# Working a Helical Minibinder Against a DUF2383 Domain Protein

## The starting design and how it sits

The target was a DUF2383 domain-containing protein from Rhodanobacteraceae. The binder was a 77-residue minibinder. How each edit fared was judged from a structure prediction model's view of the interface, so structures and outcomes alike were computed, not measured.

Target sequence: MALATQPLYNALIRRSIDLQRLCQLAAQQVVEPGLRVVLLENAAALELFVLDLQMELSARGGRPATTGRWRGPLQRRLASWWARGMPLKDTQWIRLLSRREAVLVRHFEEAMALAPIDTAQCLRRLASRLQAIHLDMGMLAGVPH

Starting binder sequence: MSLSQKVAKVQLRRIRRALEDVRANPPSAAEMKRIYEANQRFLDVIRKTGGDAETIREAERLMRELRAIYERYRRRA

Predicted structure:
């Protein structure tokens, strides 16, 4: 049972690390000062979110992932866009993050459906924290340029 | 509504939520400091870039309440 739980958690952990790093990158690139502050706070919250996921798996005897799935390649792709003179606008960053948040929420829902009841309850508590971030980002994503 | 105005509304909601959470579940002194400082940054930006007068007034009101709670923690030190 602990071994079956480890792949579920680590898939979520790696995707959550990817989102946290994307959020940090977006915070460094956006122009609107208020948006930068929101994204920095989101990145900090996601860092704690990742830590909590890792701690939950450790408490269950598993070995948590410490790296994401996309070390470096996403940063290199964004740098390529910048070199071509096509940086993302603030609203494009918001929409990108909102889409990646929605994907991660769906992965949590899928994991909860497959997990034993105690694991599913833990994942639900964590998913609610992600959904709060996603709600805010969704409200921002409706902003016309 | 402009992006800056929407961001200010999100930031205001976060300040309100933080005050509600602190009242319902009093945090540790270290957590209280982190909460206060994060929300002070939200207020600072609301003032500078995105808030209409009503939004600024409400954010200031909520932050005064949050600061009062934080000052009680400081007096214990």
């Amino acid at each position: 049972m602990a071994l079956a739980t480890q792949p579920l958690y680590n898939a979520l952990i790696r995707r959550s690390i990817d989102l946290q790093r994307l959020c940090q990158l977006a915070a460094q690139q956006v122009v609107e000062p208020g948006l930068r502050v929101v994204l920095l706070e989101n990145a900090a919250a996601l860092e704690l979110f990742v830590l909590d996921l890792q701690m939950e798996l450790s408490a269950r005897g598993g070995r948590p992932a410490t790296t994401g799935r996309w070390r470096g390649p996403l940063q290199r792709r964004l740098a390529s866009w910048w070199a071509r003179g096509m940086p993302l606008k603030d609203t494009q960053w918001i929409r990108l993050l909102s889409r990646r948040e929605a994907v991660l929420v769906r992965h949590f829902e899928e994991a909860m459906a497959l997990a034993p009841i105690d694991t599913a309850q833990c994942l639900r508590r964590l998913a609610s924290r992600l959904q709060a971030i996603h709600l805010d980002m969704g409200m921002l994503a409706g902003v016309p340029h | 509504m402009s992006l800056s105005q929407k961001v200010a509304k999100v930031q205001l909601r976060r300040i309100r939520r933080a005050l509600e959470d602190v009242r319902a579940n009093p945090p540790s002194a270290a957590e209280m400091k982190r909460i206060y400082e994060a929300n002070q940054r939200f207020l600072d930006v609301i003032r500078k870039t995105g808030g209409d007068a009503e939004t600024i007034r409400e954010a200031e009101r909520l932050m005064r309440e949050l600061r009062a709670i934080y000052e009680r923690y400081r007096r214990r030190a």

The binder's first helix supplied most of the modelled contacts. Near its start, Leu3 packed against target Ile94 and Val143, and the Lys6 side chain hydrogen-bonded to the backbone of target Gly142. Val7 lay against target Gly34, Leu35 and Leu140, while Val10 met target Asp136 and Leu140. The Gln11 side chain hydrogen-bonded to the backbone of target Gly34 and touched target Val38. Arg13 and Arg14 both formed salt bridges with target Asp136; Arg13 also packed on target Met139, and Arg14 hydrogen-bonded to target Asn42. From the second helix, Arg41 paired with target Glu41, Phe42 packed on target Val37 and Glu41, and Val45 packed on target Gly34 and Val37.

Each step below edited the best design so far, called the parent.

## Step 1: Val10→Arg and Arg14→Ile

The edits Val10→Arg and Arg14→Ile, both on helix 1, were together computed to be strongly unfavorable, and the starting design remained the parent. Val10 had packed on target Asp136 and Leu140, and Arg14 had paired with target Asp136 and hydrogen-bonded to target Asn42. The model placed neither new side chain reliably, so its contacts cannot explain the loss. One plausible inference is that Ile14 gave up a charge that suited acidic Asp136.

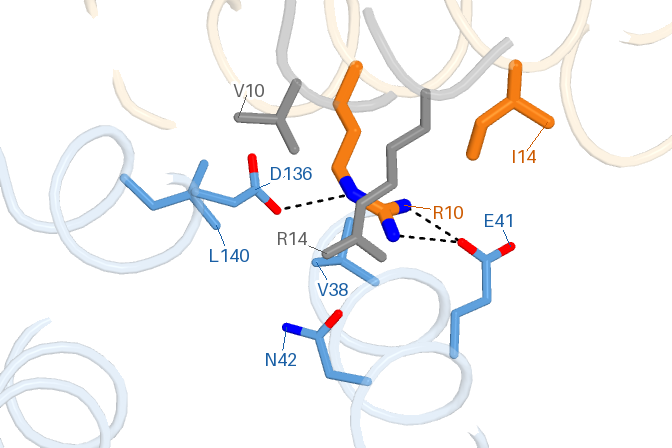
Close-up of Val10→Arg and Arg14→Ile with target Val38, Glu41, Asn42, Asp136 and Leu140; the old side chains are gray, the new ones orange and the target's residues blue. Here and below, any dashes link polar atoms that lie close in one sampled model; the description keeps to bonds found in a majority of the models.

## Step 2: Arg14→Pro and Val45→Ala

Arg14→Pro on helix 1 was combined with Val45→Ala on helix 2. The pair ranked far lower than the parent, which was kept. Pro14 held no lasting contact with the target, so the links to target Asp136 and Asn42 vanished. Ala45 only grazed target Val37, and the Arg41 salt bridge with target Glu41 was also lost. Proline commonly disrupts helices, which probably contributed, though the smaller Ala45 was not tested alone.

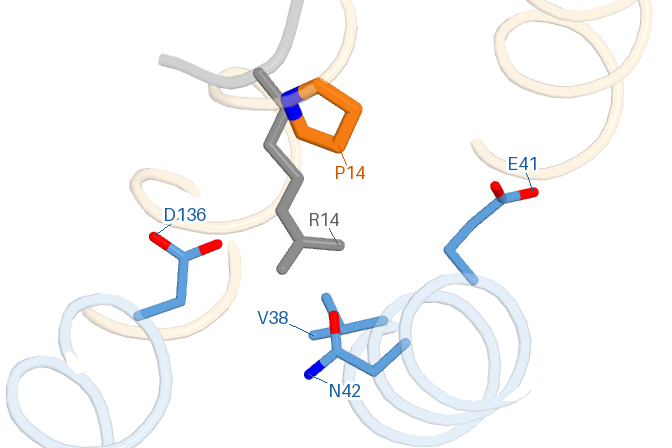
Close-up of Arg14→Pro with target Val38, Glu41, Asn42 and Asp136.

## Step 3: Ser2→Ala and Val10→Tyr

Here Ser2→Ala, in the leading loop, accompanied Val10→Tyr. Predicted binding was greatly reduced, and the parent did not change. Ser2 had made only slight contact with target Val143, and Ala2 made none that lasted. Tyr10 actually gained contacts, packing on target Val38, Asp136 and Leu140 and hydrogen-bonding to Asp136. Meanwhile, Leu3 lost target Ile94, Val7 lost target Leu140 and Arg13 lost target Met139. The larger tyrosine may have displaced these neighbors.

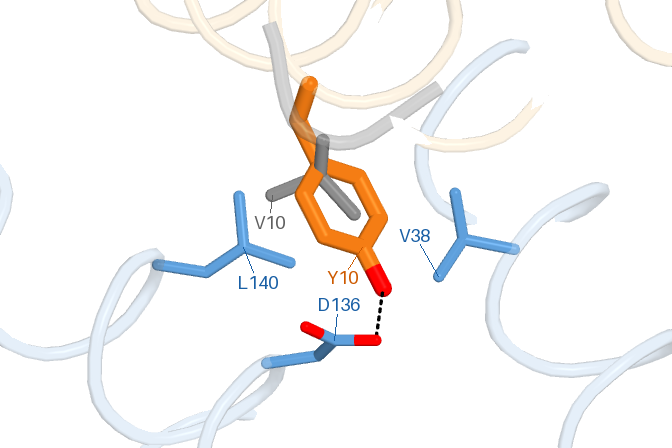
Close-up of Val10→Tyr with target Val38, Asp136 and Leu140.

## Step 4: Lys6→Trp and Val10→Asn

With Lys6→Trp and Val10→Asn, both on helix 1, the design ranked lower, and the parent stayed in place. Trp6 still packed on target Val143 but lost the hydrogen bond to the backbone of target Gly142. Asn10 kept target Leu140 and lost target Asp136. Ser4 gained a hydrogen bond to target Glu32, while Leu3 and Val7 lost packing on target Ile94 and Leu140, respectively. Polar asparagine was probably a poorer partner for Leu140 than valine, but the two edits cannot be separated.

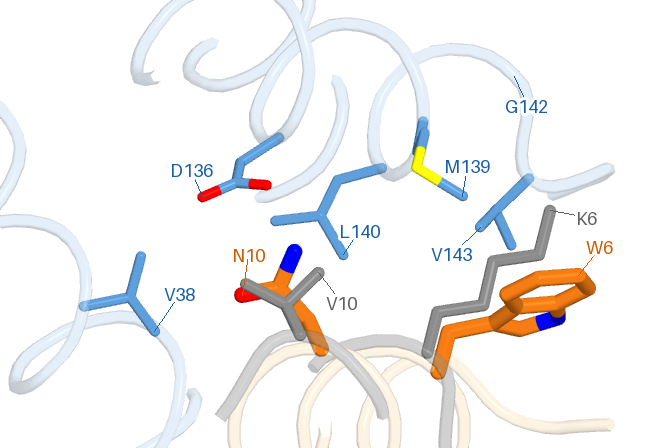
Close-up of Lys6→Trp and Val10→Asn with target Val38, Asp136, Met139, Leu140, Gly142 and Val143.

## Step 5: Lys6→Ile and Gln11→Asn

Lys6→Ile and Gln11→Asn left predicted binding essentially unchanged, so the parent was retained. Ile6 lost the hydrogen bond to target Gly142 but packed on target Leu140 as well as Val143. Asn11, one carbon shorter than glutamine, lost the hydrogen bond to target Gly34 and made only faint contact with target Gly34, Val37 and Val38. Leu3 also lost target Ile94. Nonpolar packing by Ile6 may have offset some of what was lost.

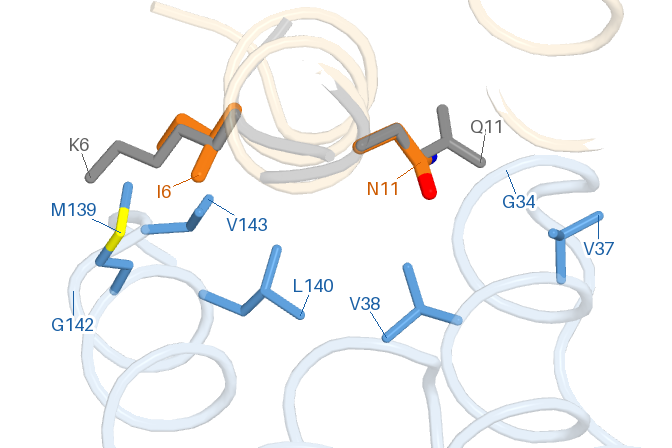
Close-up of Lys6→Ile and Gln11→Asn with target Gly34, Val37, Val38, Met139, Leu140, Gly142 and Val143.

## Step 6: Gln11→Asp and Thr49→Lys

Gln11→Asp on helix 1 and Thr49→Lys in a loop were computed to be unfavorable as a pair; the parent stood. Asp11 lost the hydrogen bond to target Gly34 and kept only a faint touch on target Val38. Lys49 packed on target Pro33, where Thr49 had made light contact with target Glu32, Pro33 and Gly34. Asn11 had lost the same hydrogen bond without a net penalty, so aspartate's negative charge beside nonpolar Val38 is a likelier cause, if position 11 was responsible.

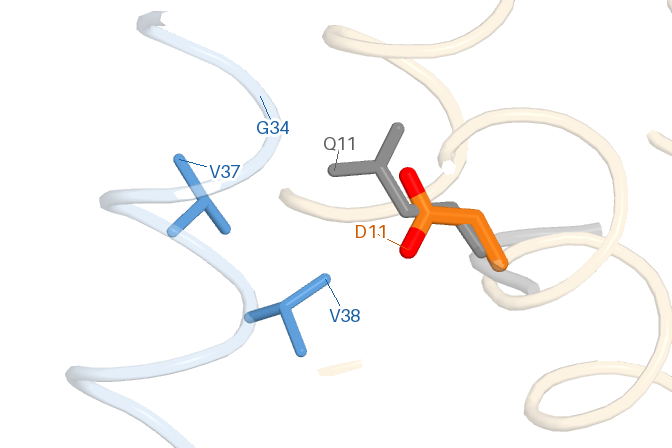
Close-up of Gln11→Asp with target Gly34, Val37 and Val38.

## Step 7: Ser2→Ala and Val10→Thr

Ser2→Ala returned, this time with Val10→Thr, and the result was a predicted loss. The parent was unchanged. Thr10 still packed on target Asp136 but no longer on target Leu140, and Arg41 lost its salt bridge with target Glu41. Threonine is close to valine in size but more polar, which may have made it a weaker match for Leu140. Ala2 again had no lasting contact.

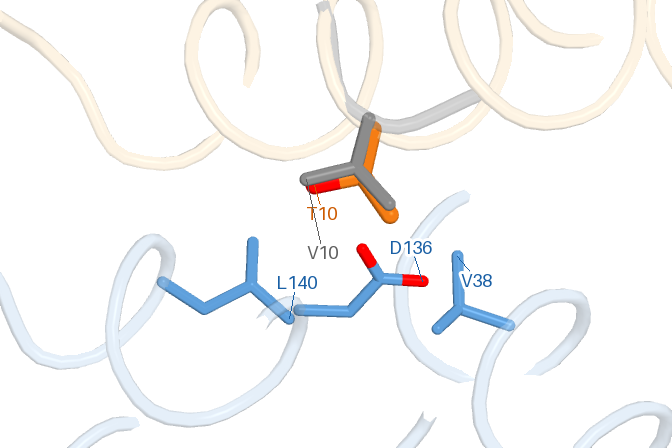
Close-up of Val10→Thr with target Val38, Asp136 and Leu140.

## Step 8: Arg14→Gln and Val45→Ser

Arg14→Gln on helix 1 and Val45→Ser on helix 2 gave a predicted gain, and the design carrying both became the new parent. Gln14 exchanged the salt bridge with target Asp136 for a hydrogen bond and gave up target Asn42. Ser45 only lightly touched target Gly34 and Val37, which Val45 had packed against. Arg17 newly packed on target Ala132. Fewer contacts at both edited sites do not explain a gain, and neither edit can be credited alone.

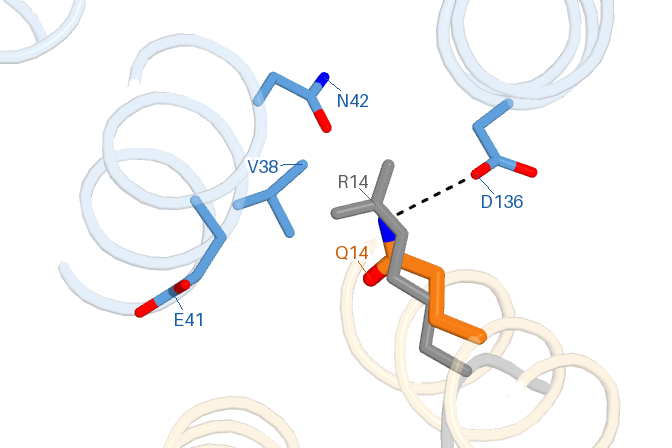
Close-up of Arg14→Gln with target Val38, Glu41, Asn42 and Asp136.

## Step 9: Ser4→Ala and Val10→Ile

Against the new parent, Ser4→Ala and Val10→Ile made no real difference to predicted binding, and the parent was kept. Ala4, like Ser4, merely brushed target Glu32. Ile10 held the same packing as Val10 in this parent, on target Asp136, Met139 and Leu140. The two side chains are similarly nonpolar and close in size, which fits the even result. Arg13 lost its contact with target Leu135.

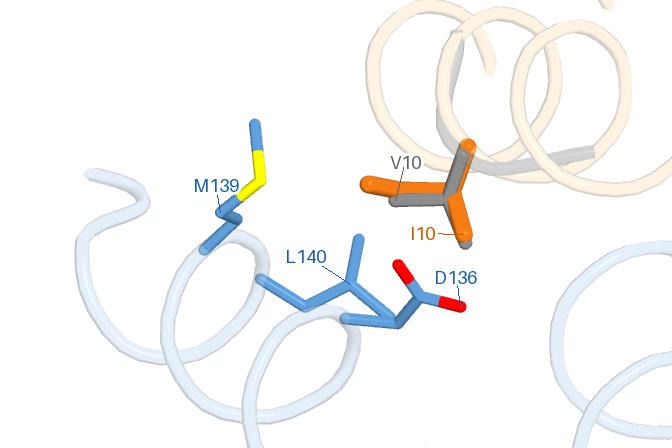
Close-up of Val10→Ile with target Asp136, Met139 and Leu140.

## Step 10: Arg17→Glu and Arg34→Tyr

Arg17→Glu on helix 1 and Arg34→Tyr on helix 2 ranked lower together, leaving the parent as it was. Arg17 had packed on target Ala132 and formed a salt bridge with target Asp136; Glu17 kept neither. Tyr34 gained a hydrogen bond to target Glu41, where Arg34 had only skimmed target Leu48. Reversing the charge near Asp136 would be expected to cause repulsion, and the new bond at position 34 evidently did not make up the deficit.

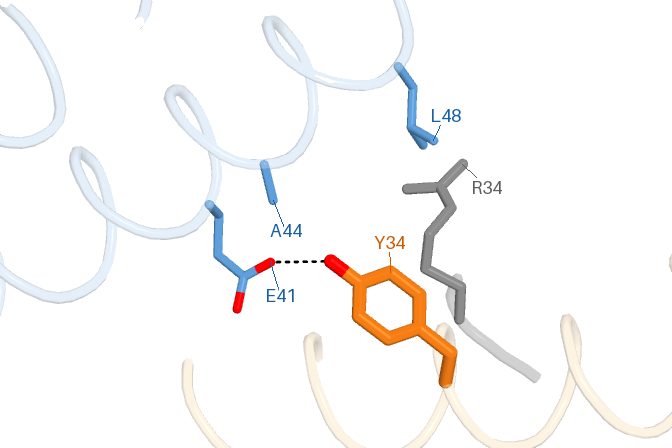
Close-up of Arg34→Tyr with target Glu41, Ala44 and Leu48.

## Step 11: Lys6→His and Thr49→Ile

The combination of Lys6→His and Thr49→Ile was computed to be neutral, and the parent was not replaced. His6 lost the hydrogen bond to target Gly142 and the packing on target Val143, keeping only light contact with target Met139 and Leu140. Ile49 packed on target Gly34. Elsewhere, Ser4 gained a hydrogen bond to target Glu32 and Val10 gained target Val38, while Leu3 lost target Ile94. These gains and losses may have balanced.

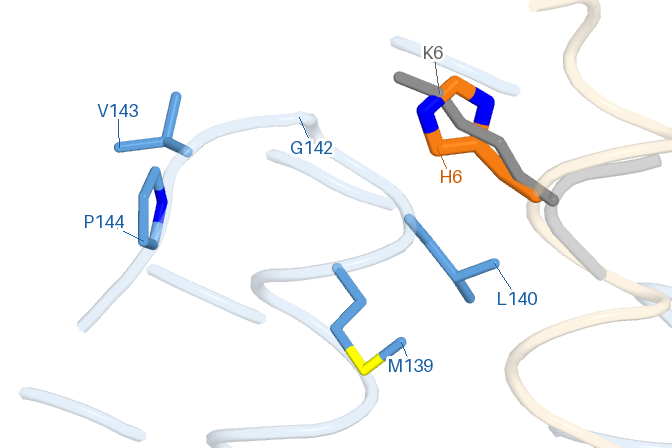
Close-up of Lys6→His with target Met139, Leu140, Gly142, Val143 and Pro144.

## Step 12: Leu3→Asn and Gln14→Glu

Leu3→Asn and Gln14→Glu, both on helix 1, produced a large predicted loss, so the parent was retained. Leu3 had packed on target Glu32 and Ile94, and Gln14 had hydrogen-bonded to target Asp136. Neither replacement was placed with confidence, so the new contacts explain nothing. Chemically, Glu14 would put a negative charge near acidic Asp136, and repulsion is a reasonable suspicion, although Asn3 may have contributed.

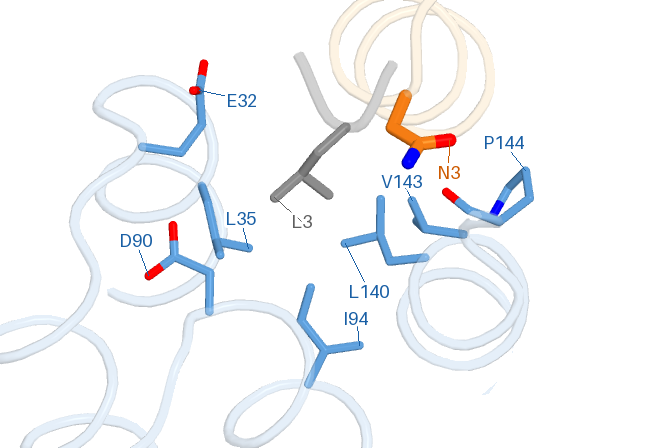
Close-up of Leu3→Asn, laid onto the earlier design's pose, with target Glu32, Leu35, Asp90, Ile94, Leu140, Val143 and Pro144.

## Step 13: Val7→Ile and Ala38→Arg

Val7→Ile on helix 1 and Ala38→Arg on helix 2 reduced predicted binding, and the parent was kept. On paper the contacts improved: Ile7 held target Gly34 and Leu35 and added Leu140, and Arg38 formed a salt bridge with target Glu41. The only listed loss was Arg17's packing on target Ala132. These contacts do not account for the result.

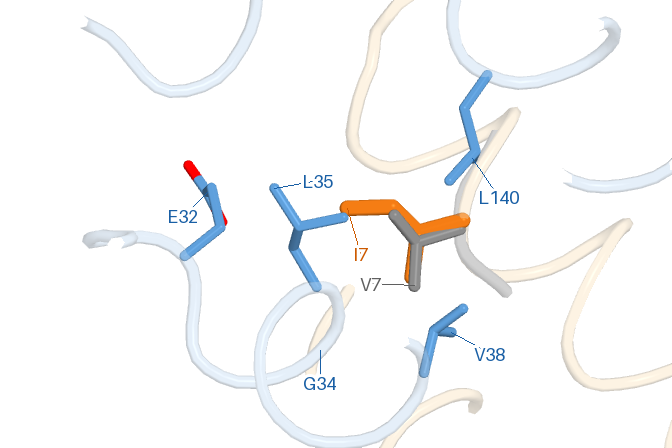
Close-up of Val7→Ile with target Glu32, Gly34, Leu35, Val38 and Leu140.

## Step 14: Gln11→Ile and Arg41→Asn

Gln11→Ile on helix 1 and Arg41→Asn on helix 2 were computed to be unfavorable, and the parent remained. Ile11 still packed on target Val38, as Gln11 had. Asn41 lost the salt bridge with target Glu41 and only skimmed target Val37. Replacing a positive side chain with a neutral one opposite Glu41 is a plausible cause, but the edits were not separated.

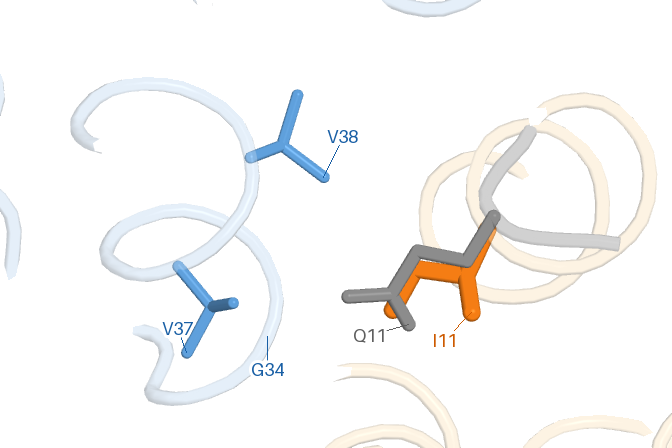
Close-up of Gln11→Ile with target Gly34, Val37 and Val38.

## Step 15: Lys6→Glu and Gln11→Phe

Lys6→Glu and Gln11→Phe, both on helix 1, ranked far below the parent, which was left in place. Glu6 lost the hydrogen bond to target Gly142 yet packed on target Leu140 and Val143. Phe11 lost the packing on target Val38 and settled against nothing in particular. The bulk of phenylalanine may have been too great for this site, though the charge reversal at position 6 could also have contributed.

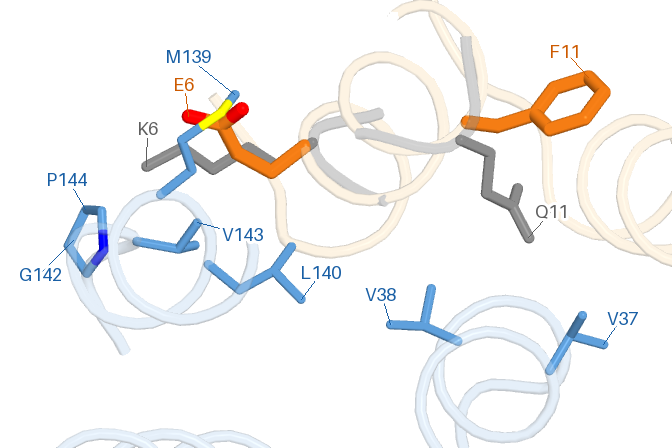
Close-up of Lys6→Glu and Gln11→Phe with target Val37, Val38, Met139, Leu140, Gly142, Val143 and Pro144.

## Step 16: Gln14→Leu and Arg41→Ser

Gln14→Leu on helix 1, with Arg41→Ser on helix 2, led to a predicted loss, and the parent held. Leu14 packed on target Val38 but lost the hydrogen bond to target Asp136. Ser41 lost the salt bridge with target Glu41. Each edit removed a polar or charged partner from an acidic target residue, which probably hurt, but their shares are unknown.

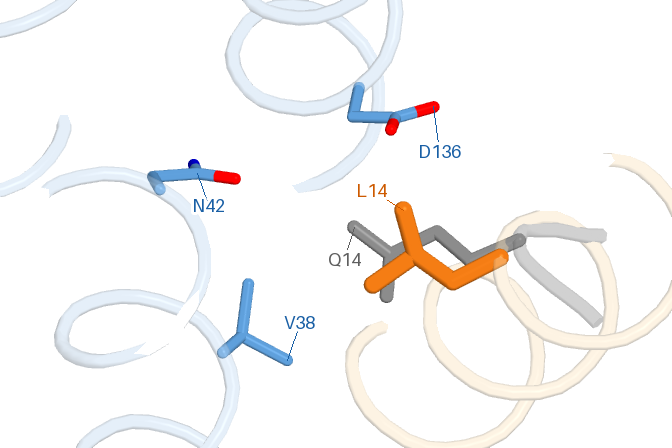
Close-up of Gln14→Leu with target Val38, Asn42 and Asp136.

## Step 17: Val7→Trp and Arg13→Val

Val7→Trp and Arg13→Val, both on helix 1, brought a large drop in predicted binding, and the parent was kept. Val7 had packed on target Gly34 and Leu35; Arg13 had packed on target Leu135 and Met139 and paired with target Asp136. The model gave no dependable position for either new side chain. Tryptophan is far larger than valine and may not have fitted, but the contacts cannot confirm this.

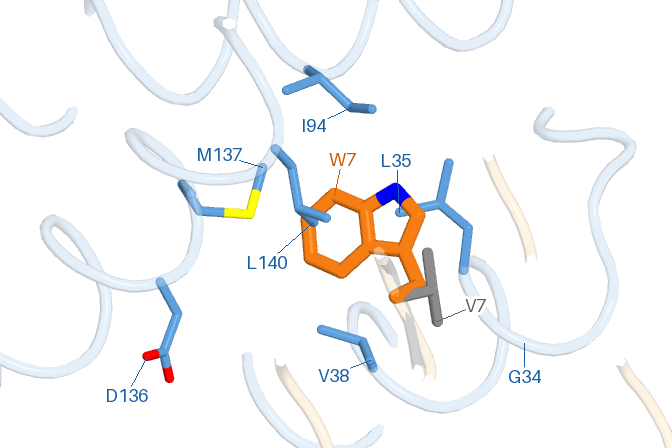
Close-up of Val7→Trp, laid onto the earlier design's pose, with target Gly34, Leu35, Val38, Ile94, Asp136, Met137 and Leu140.

## Step 18: Arg13→Phe and Thr49→Asn

Arg13→Phe on helix 1 and Thr49→Asn in the loop were computed to be favorable, and the design with both became the parent. Phe13 gave up the salt bridge with target Asp136 but kept its packing on target Leu135 and Met139. Asn49 packed on target Pro33 and Gly34, which Thr49 had touched only lightly. A nonpolar aromatic ring plausibly suits Leu135 and Met139, though the edits were tested only together.

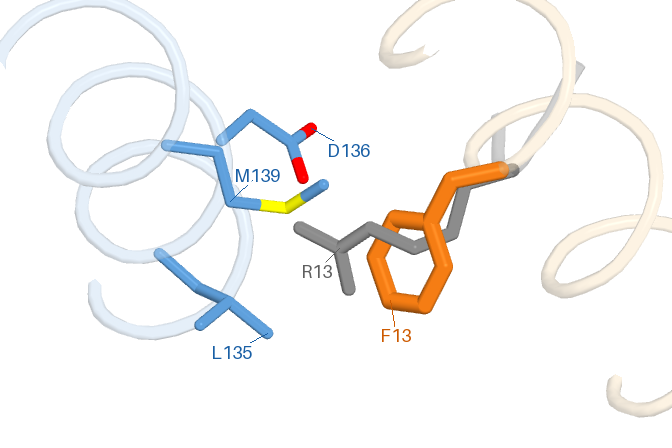
Close-up of Arg13→Phe with target Leu135, Asp136 and Met139.

## The final design

The best design overall was the one from step 18, carrying Arg13→Phe, Arg14→Gln, Val45→Ser and Thr49→Asn. It ranked far higher than the start.

Final binder sequence: MSLSQKVAKVQLFQIRRALEDVRANPPSAAEMKRIYEANQRFLDSIRKNGGDAETIREAERLMRELRAIYERYRRRA

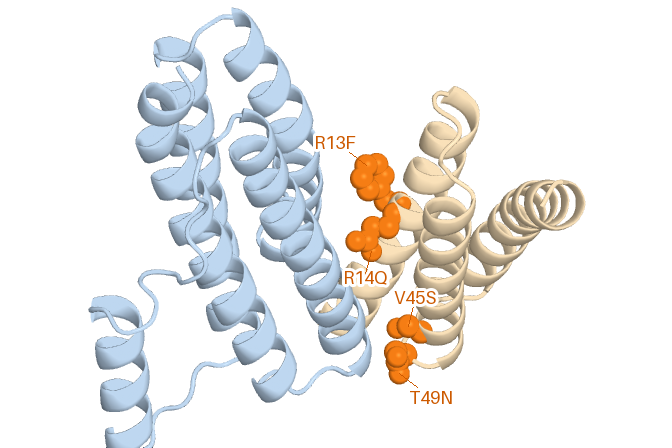
The whole final complex, with the target pale blue, the binder pale orange and the side chains that differ from the start shown as orange spheres.

In its confident modelled interface, Gln14 hydrogen-bonded to target Asp136 and Arg17 formed a salt bridge with it, while Phe13 packed on the neighboring Leu135 and Met139.

## What this target wants from a binder

The predictions favored a first helix with a nonpolar face. Position 10 called for a compact aliphatic side chain: valine and isoleucine were equivalent, while arginine, tyrosine, asparagine and threonine all came with losses. Position 7 seemed best left as valine, since isoleucine and tryptophan both appeared in losing pairs. Leucine at position 3 packed near target Ile94, and its one replacement, asparagine, came with a large loss.

Around target Asp136, the predictions favored neutral, polar glutamine at position 14 over arginine, isoleucine, proline, glutamate or leucine, and arginine at position 17 over glutamate. Position 13 did well with phenylalanine against target Leu135 and Met139, while valine there fell in a poor pair.

Glutamine served best at position 11. Asparagine was tolerated, but aspartate, isoleucine and phenylalanine accompanied losses. Position 6 was forgiving: isoleucine and histidine were neutral in their pairs, though glutamate and tryptophan came with losses. On the second helix, arginine at position 41 was worth keeping opposite target Glu41, and serine at 45 and asparagine at 49 belonged to winning pairs.

What to avoid, then, is added negative charge facing Asp136, oversized side chains at positions 7, 10 and 11, and trust in contact gains alone, since several losing designs gained contacts. Because every step paired two edits, these lessons remain predictions about combinations more than proofs about single residues.